Student: The target is UPF0235 protein E6G03_13695 from Actinomycetota: MDAVSTRLRLRVSPGANRGGVVGRYGQAWKVRVAAPPEGGRANDAVVRLLAETLAVPRDAVRIVSGQGARDKIVELTGIDETQTERRLSSAVRKEQVS

The starting antibody Fv, with heavy (HC) and light (LC) chains each numbered sequentially, is: VH: QVQLQESGPGLVKPSETLSLTCTVSGFSVSSYDWHWVRQAPGKGLEWLGVITSNGLTDYNTPFTSRLTISVDTSKNQFSLKLSSVTAADTAVYYCAREDDDYFDHWGQGTLVTVSS VL: EIVLTQSPDFQSVTPKEKVTITCRASQSVLDFLHWYQQKPDQSPKLLIKHASTLHSGIPSRFSGSGSGTDFTLTINSLEAEDAATYYCQQHVTALITFGQGTKLEIK

This is the structural model for those sequences.
Amino acid sequence: MDAVSTRLRLRVSPGANRGGVVGRYGQAWKVRVAAPPEGGRANDAVVRLLAETLAVPRDAVRIVSGQGARDKIVELTGIDETQTERRLSSAVRKEQVS
Amino acid sequence: QVQLQESGPGLVKPSETLSLTCTVSGFSVSSYDWHWVRQAPGKGLEWLGVITSNGLTDYNTPFTSRLTISVDTSKNQFSLKLSSVTAADTAVYYCAREDDDYFDHWGQGTLVTVSS
Amino acid sequence: EIVLTQSPDFQSVTPKEKVTITCRASQSVLDFLHWYQQKPDQSPKLLIKHASTLHSGIPSRFSGSGSGTDFTLTINSLEAEDAATYYCQQHVTALITFGQGTKLEIK
């Protein structure tokens, strides 16, 4: 009855070889995935990226809006907004300037 | 081929609203993100804002109180309104299509002069 | 706001020379950096996307390199038709910015 749920707005960019968390994008977070953003492969890649980044099971990550669009809304179970923002910010710092 | 064509008045009086329309052919306006970019005479490119395929808008900071971007899917068009214009808003205005974070198609541009 | 600073502002060049234009970002843009060419009285045209990927239909004498904060556009053997103003553009955040431009003229 008390499962924490957080909604996360994403801007999804198709990428070359590297997926990752890019950074803040207005009121959303920008992420890169190695798939066209308008397809089922992009949705699977987003779920994998977020599950790894946020250290939650894949079934805790559900795309609730924008399955066919670059702008998506994701529902996260078992992680609150503060911890979500901390882990996403940490992932940005690990994306190296090359 | 995707083509973008800007239209609207070339002359606007100070304090009035600048209104432009971009007509899109070759693709549905609902399928991409659409931008407005302007260029004052002899100056560089300045991004104004975007309307996304989902109808969300983002505006460049100086324009947040004066700029409105909208879409008309029945006419396959998107539009710009910039209120309270001054001579500083004199520029060539371009519409552009975004693909994967870059602008792969641009309109021809239309000069708008703000003058009494 | 991410500021893009191009160098040089202006360069007079000779055909067949190698030309290098730089773009420096005030903070990392990763590879979300794109290059445009604008000839006099024309719209901008996409040249290079994501720092180094040549856009379809662009001559192979154009190349791009860099990531993070420092980027370079190279024209390996300048043609007369390459006289134009060149802009870099970042889209790592929702606030898109352009560099101030680099104008190339033929000597």

Tutor: Every structure and every effect on binding here is a computed prediction, not a measurement.

Student: LC Thr93 only grazes target Arg24 and Tyr25. Is predicted binding diminished in the LC Thr93→Ser candidate?

Tutor: No, it is about the same, and the starting design remains the parent. Serine grazes the same residues, so threonine's methyl group seems to add little.

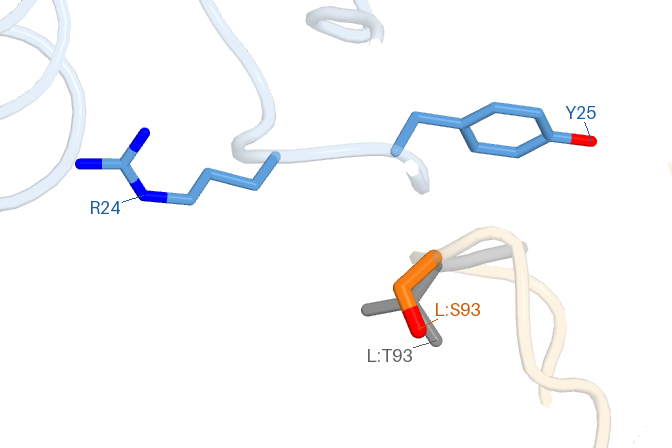
LC Thr93→Ser, with the old side chain gray, the new one orange, and target Arg24 and Tyr25 blue. Here and below, any dashes link polar atoms that lie close in one sampled model; only those that persist from model to model count as bonds in the text.

Student: Next to that threonine, LC Ala94 rests against target Tyr25. Is LC Thr93→Tyr + Ala94→Tyr expected to bind better or worse than the parent?

Tutor: Far worse; predicted binding drops sharply. The antibody cannot be placed reliably, so its contacts are unknown. Two adjacent rings may be too bulky here.

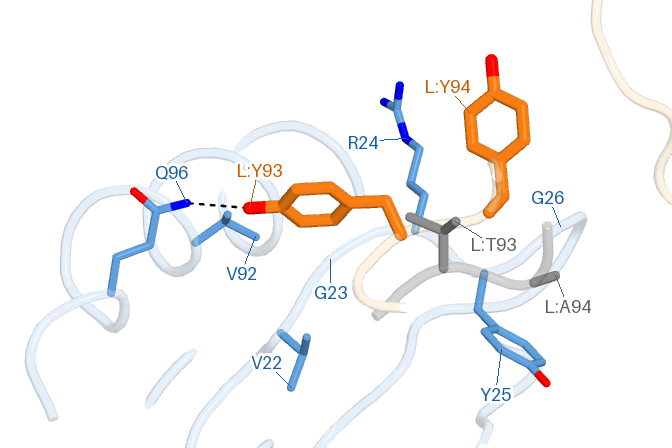
LC Thr93→Tyr + Ala94→Tyr, with target Arg24, Tyr25 and Gly26.

Student: LC Leu30 brushes target Val22 and Gln96, while LC Phe32 nestles among target Ser13, Val22, Lys30 and Arg32. How would LC Leu30→Gln + Phe32→Asn change the interaction?

Tutor: It is predicted to weaken it greatly, leaving no dependable binding geometry. Losing the well-surrounded ring is the likelier cause, though neither edit is tested alone.

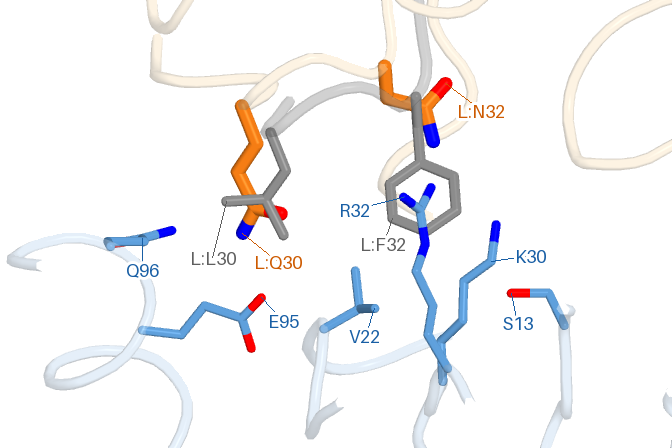
LC Leu30→Gln + Phe32→Asn, with target Ser13, Val22, Lys30 and Arg32.

Student: LC Val92 lightly contacts target Val22, Arg24, Tyr25 and Lys30. Changing it along with that same leucine, is LC Leu30→Tyr + Val92→Ser modelled as a poorer binder than the parent?

Tutor: Yes, a much poorer one in the prediction, with uncertain placement. These lightly engaged hydrophobic residues may help shape their loops, but the contacts don't explain so large a loss.

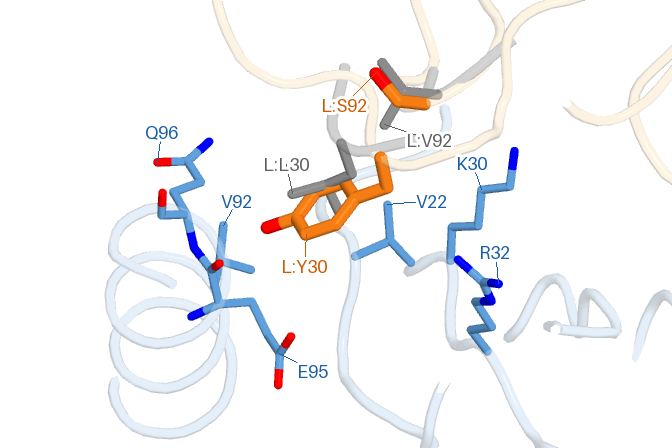
LC Leu30→Tyr + Val92→Ser, with target Val22, Lys30, Arg32 and Gln96.

Student: HC Asp100, in CDR-H3, lies against target Pro14, and LC Ala94 against target Tyr25. Will HC Asp100→Pro + LC Ala94→Leu let the modelled antibody engage more strongly?

Tutor: Yes, it is predicted to, and this candidate becomes the parent. Proline keeps the Pro14 contact, while leucine covers target Tyr25 and reaches Gly26. Proline may stiffen its loop and leucine may bury more nonpolar surface; either could account for the gain.

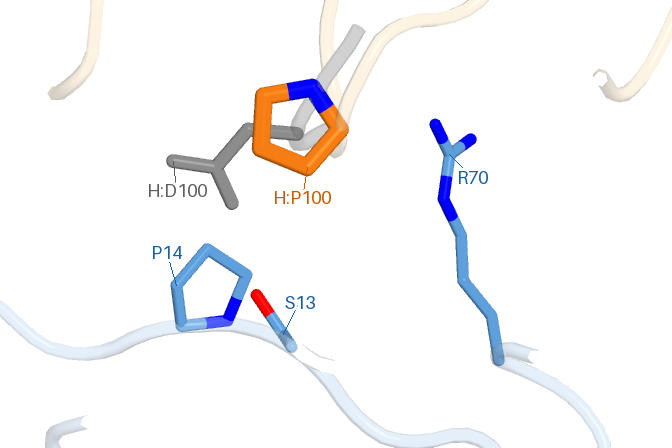
HC Asp100→Pro, with target Ser13, Pro14 and Arg70.

Student: In this parent, LC Thr93 hydrogen-bonds to the backbone of target Arg24, and LC Ser28 skims target Gln96. Does LC Ser28→Thr + Thr93→Ile make a better or worse predicted binder?

Tutor: A far worse predicted binder. The new threonine leans on Gln96 and isoleucine on Arg24, but the backbone hydrogen bond disappears, as does one from LC His50 to target Arg32. The added packing apparently cannot replace them.

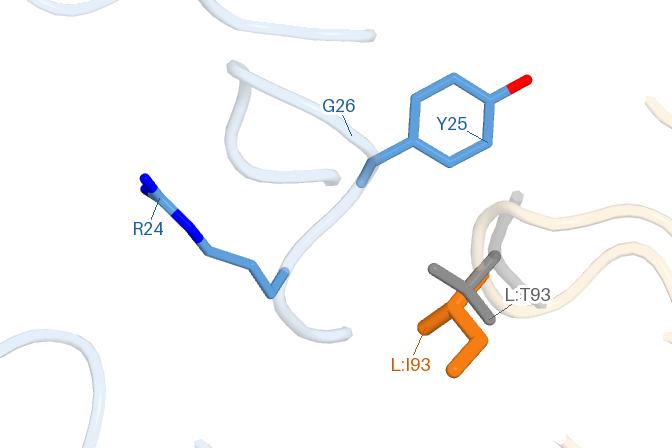
LC Thr93→Ile, with target Arg24, Tyr25 and Gly26.

Student: LC Thr93→Met changes only that hydrogen-bonding threonine. Is computed binding diminished?

Tutor: Yes, computed binding is diminished. Methionine makes only glancing contact with target Arg24 and Tyr25 and has no hydroxyl for the backbone bond. Since serine is tolerated in the starting design, a small hydroxyl-bearing residue seems to suit this position.

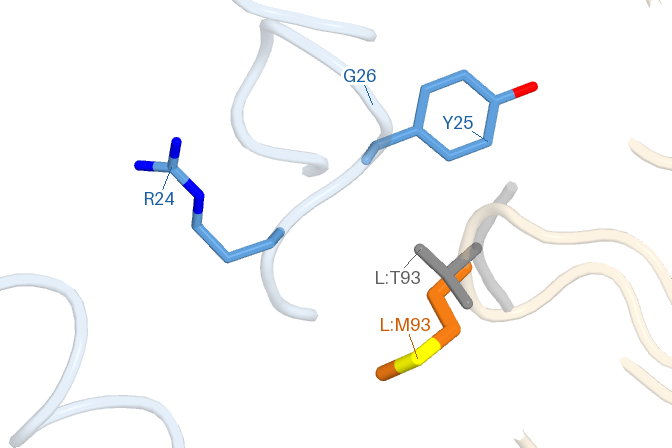
LC Thr93→Met, with target Arg24, Tyr25 and Gly26.

Student: LC Thr93→Lys + Leu94→Val replaces the same threonine and the leucine covering target Tyr25 and Gly26. If I order it, should I expect better or worse binding?

Tutor: Much worse, according to the prediction. Valine keeps both of leucine's partners, but lysine loses the backbone bond and only brushes target Arg24 and Tyr25. A positive charge beside Arg24 may also hurt, as may the shorter reach of valine.

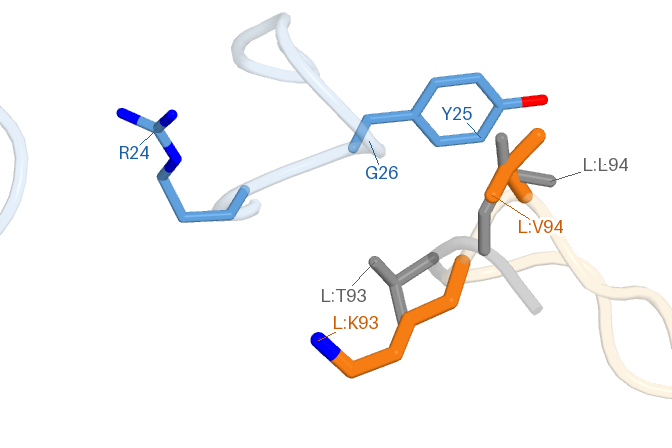
LC Thr93→Lys + Leu94→Val, with target Arg24, Tyr25 and Gly26.

Student: LC His91 presses against target Tyr25 and hydrogen-bonds to it, while its backbone bonds to target Lys30. How would LC His91→Ala change the interaction?

Tutor: It would greatly weaken the modelled interaction. The backbone bond survives, but both Tyr25 contacts go, along with the bond from LC His50 to target Arg32. HC Ser53, Leu56 and Glu98 gain contacts with target Asp71, Arg9 and Tyr25 respectively, without compensating. Histidine probably matters because its ring supplies packing and hydrogen bonding together.

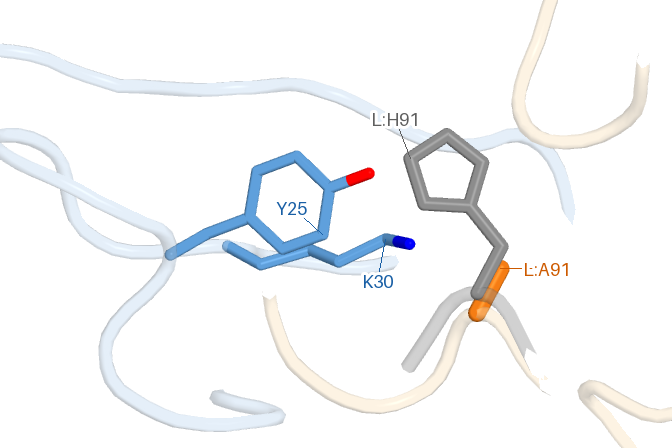
LC His91→Ala, with target Tyr25 and Lys30.

Student: LC Val92 sits just within reach of target Val22, Tyr25 and Lys30, and LC Leu94 covers Tyr25 and Gly26. Is LC Val92→Leu + Leu94→Ala a poorer predicted binder than the parent?

Tutor: Yes, it is predicted to be poorer. LC Leu92 makes a backbone hydrogen bond to Lys30, and HC Leu56 meets target Arg9. However, alanine no longer reaches Gly26, and HC Asp101 loses its salt bridge to Lys30. Those losses plausibly outweigh the gains.

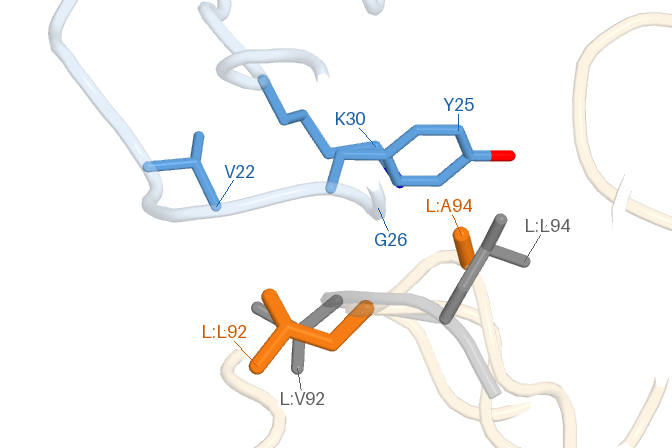
LC Val92→Leu + Leu94→Ala, with target Val22, Tyr25, Gly26 and Lys30.

Student: In the parent, HC Leu56 of CDR-H2 hardly reaches target Arg9. Will HC Leu56→Trp give stronger predicted engagement?

Tutor: Yes, predicted engagement is stronger, making this the new parent. Tryptophan spreads across target Arg9, Asp71 and Ile73, although the bond from LC His50 to target Arg32 is lost. This single edit earns the credit, probably because a broad aromatic ring suits both arginine's flat charged group and nonpolar isoleucine.

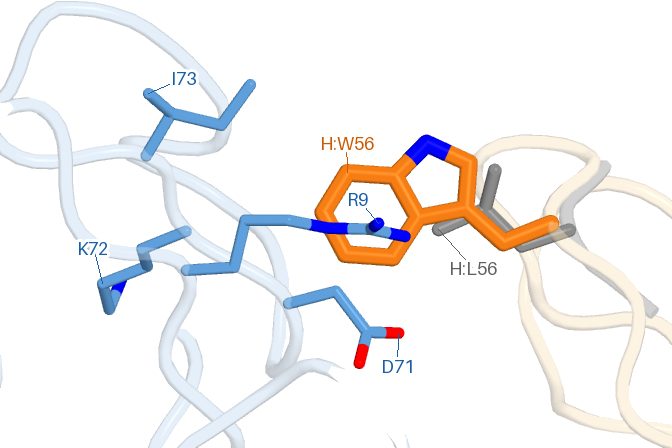
HC Leu56→Trp, with target Arg9, Asp71, Lys72 and Ile73.

Student: HC Asp33 forms a salt bridge with target Arg11 but sits near the like-charged target Asp71. HC Pro100 now contacts target Pro14 and Arg70. Does HC Asp33→Tyr + Pro100→Asp make a better or worse modelled binder?

Tutor: A worse modelled binder. Tyrosine fits against Arg11, Arg70 and Asp71, hydrogen-bonding to Asp71's side chain and backbone, and HC Asp101 picks up a bridge to Arg11. Yet the original bridge is gone, and the new aspartate retains only Pro14. Losing that bridge or proline's rigidity may cost more than the new contacts return.

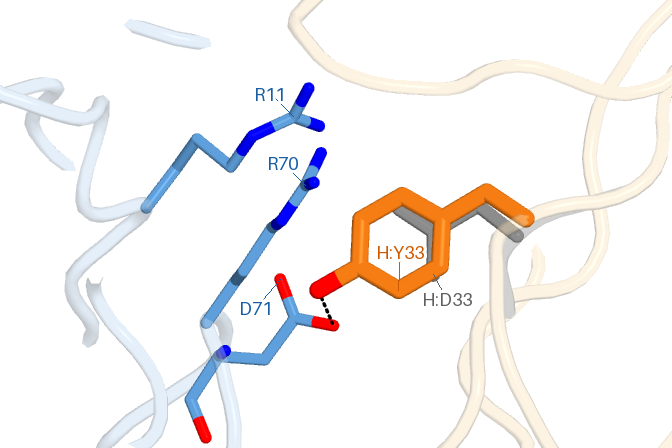
HC Asp33→Tyr, with target Arg11, Arg70 and Asp71.

Student: HC Asp101 hydrogen-bonds to target Ser13 and pairs with target Lys30, while HC Asp33 pairs with target Arg11. Is predicted binding diminished by HC Asp33→Lys + Asp101→Ile?

Tutor: Yes, it is predicted to fall steeply, and no trustworthy arrangement emerges. Removing two acids and adding a positive charge probably mismatches this basic surface, though the edits' shares cannot be separated.

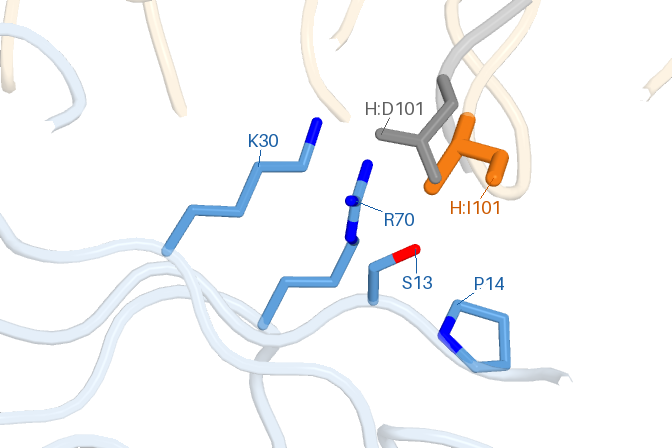
HC Asp101→Ile laid onto the parent's pose, with target Ser13, Pro14, Lys30 and Arg70.

Student: HC Tyr32 has no consistent target contact, and HC Glu98 forms a salt bridge with target Arg11. Should I expect HC Tyr32→Gln + Glu98→Met to bind better or worse?

Tutor: Better; predicted binding improves, and this becomes the parent. Glutamine and the methionine backbone both hydrogen-bond to target Arg70, and the HC Pro100 backbone bonds to Arg11. These gains seem to outweigh the lost bridge and the new proximity of HC Asp99 to like-charged target Glu38. The loops may settle differently, but neither edit can be credited alone.

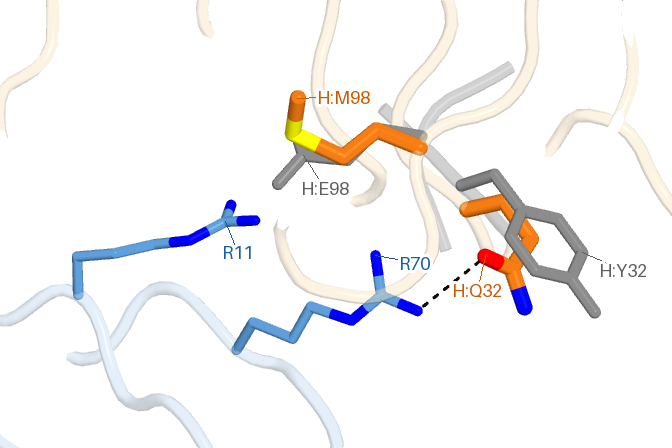
HC Tyr32→Gln + Glu98→Met, with target Arg11 and Arg70.

Student: HC Trp56 now lies over target Arg9 and Ile73, and HC Asp101 still holds target Ser13 and Lys30. How would HC Trp56→Phe + Asp101→Ser change the interaction?

Tutor: It is expected to weaken it severely, leaving the antibody's position uncertain. The smaller ring may cover less surface, and serine cannot form a salt bridge. Both candidates lacking HC Asp101 fare badly, which hints at its importance, though each carries another edit.

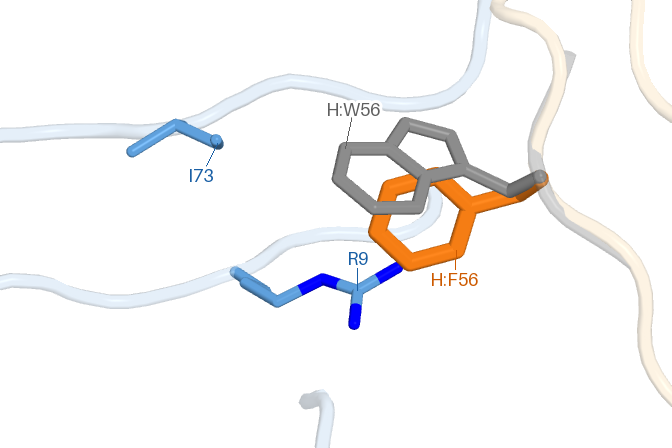
HC Trp56→Phe laid onto the parent's pose, with target Arg9 and Ile73.

Student: Which design is best overall?

Tutor: The one carrying HC Tyr32→Gln + Leu56→Trp + Glu98→Met + Asp100→Pro and LC Ala94→Leu. It is predicted to bind far better than the start, with a confidently modelled interface: VH: QVQLQESGPGLVKPSETLSLTCTVSGFSVSSQDWHWVRQAPGKGLEWLGVITSNGWTDYNTPFTSRLTISVDTSKNQFSLKLSSVTAADTAVYYCARMDPDYFDHWGQGTLVTVSS VL: EIVLTQSPDFQSVTPKEKVTITCRASQSVLDFLHWYQQKPDQSPKLLIKHASTLHSGIPSRFSGSGSGTDFTLTINSLEAEDAATYYCQQHVTLLITFGQGTKLEIK

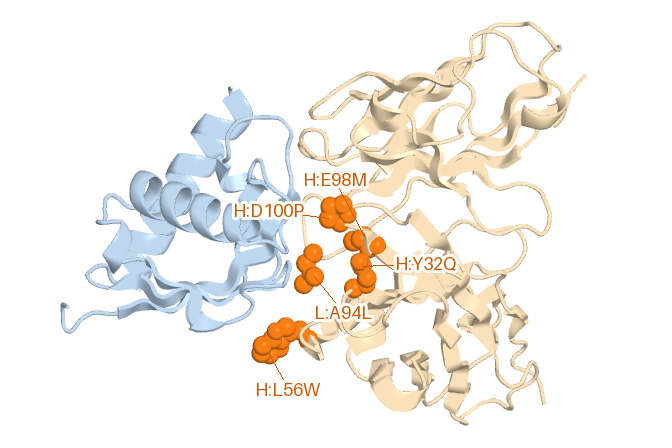
The whole final complex, with the target pale blue, the binder pale orange, and side chains differing from the start as orange spheres.

Student: What does this target want from a binder?

Tutor: The predictions favor acids facing its basic residues: HC Asp33 at target Arg11 and Arg70, HC Asp99 at Arg70, HC Asp101 at Lys30, and LC Asp31 at Arg32. Not every acid is needed, since neutral HC Met98 does well alongside Gln32, both hydrogen-bonding to target Arg70.

They also favor rings at particular places: HC Trp56 over target Arg9 and Ile73, LC Phe32 by target Val22 and Lys30, and LC His91 at target Tyr25. Nonpolar HC Pro100 and LC Leu94 are favored as a pair, meeting target Pro14 and Tyr25 respectively, and LC position 93 prefers a small side chain with a hydroxyl.

The predictions argue against larger residues at LC 93 and against removing the LC His91 ring. Less directly, because the evidence comes from paired edits, they discourage replacing LC Leu30, Phe32 or Val92, or giving up the negative charges at HC 33 and 101.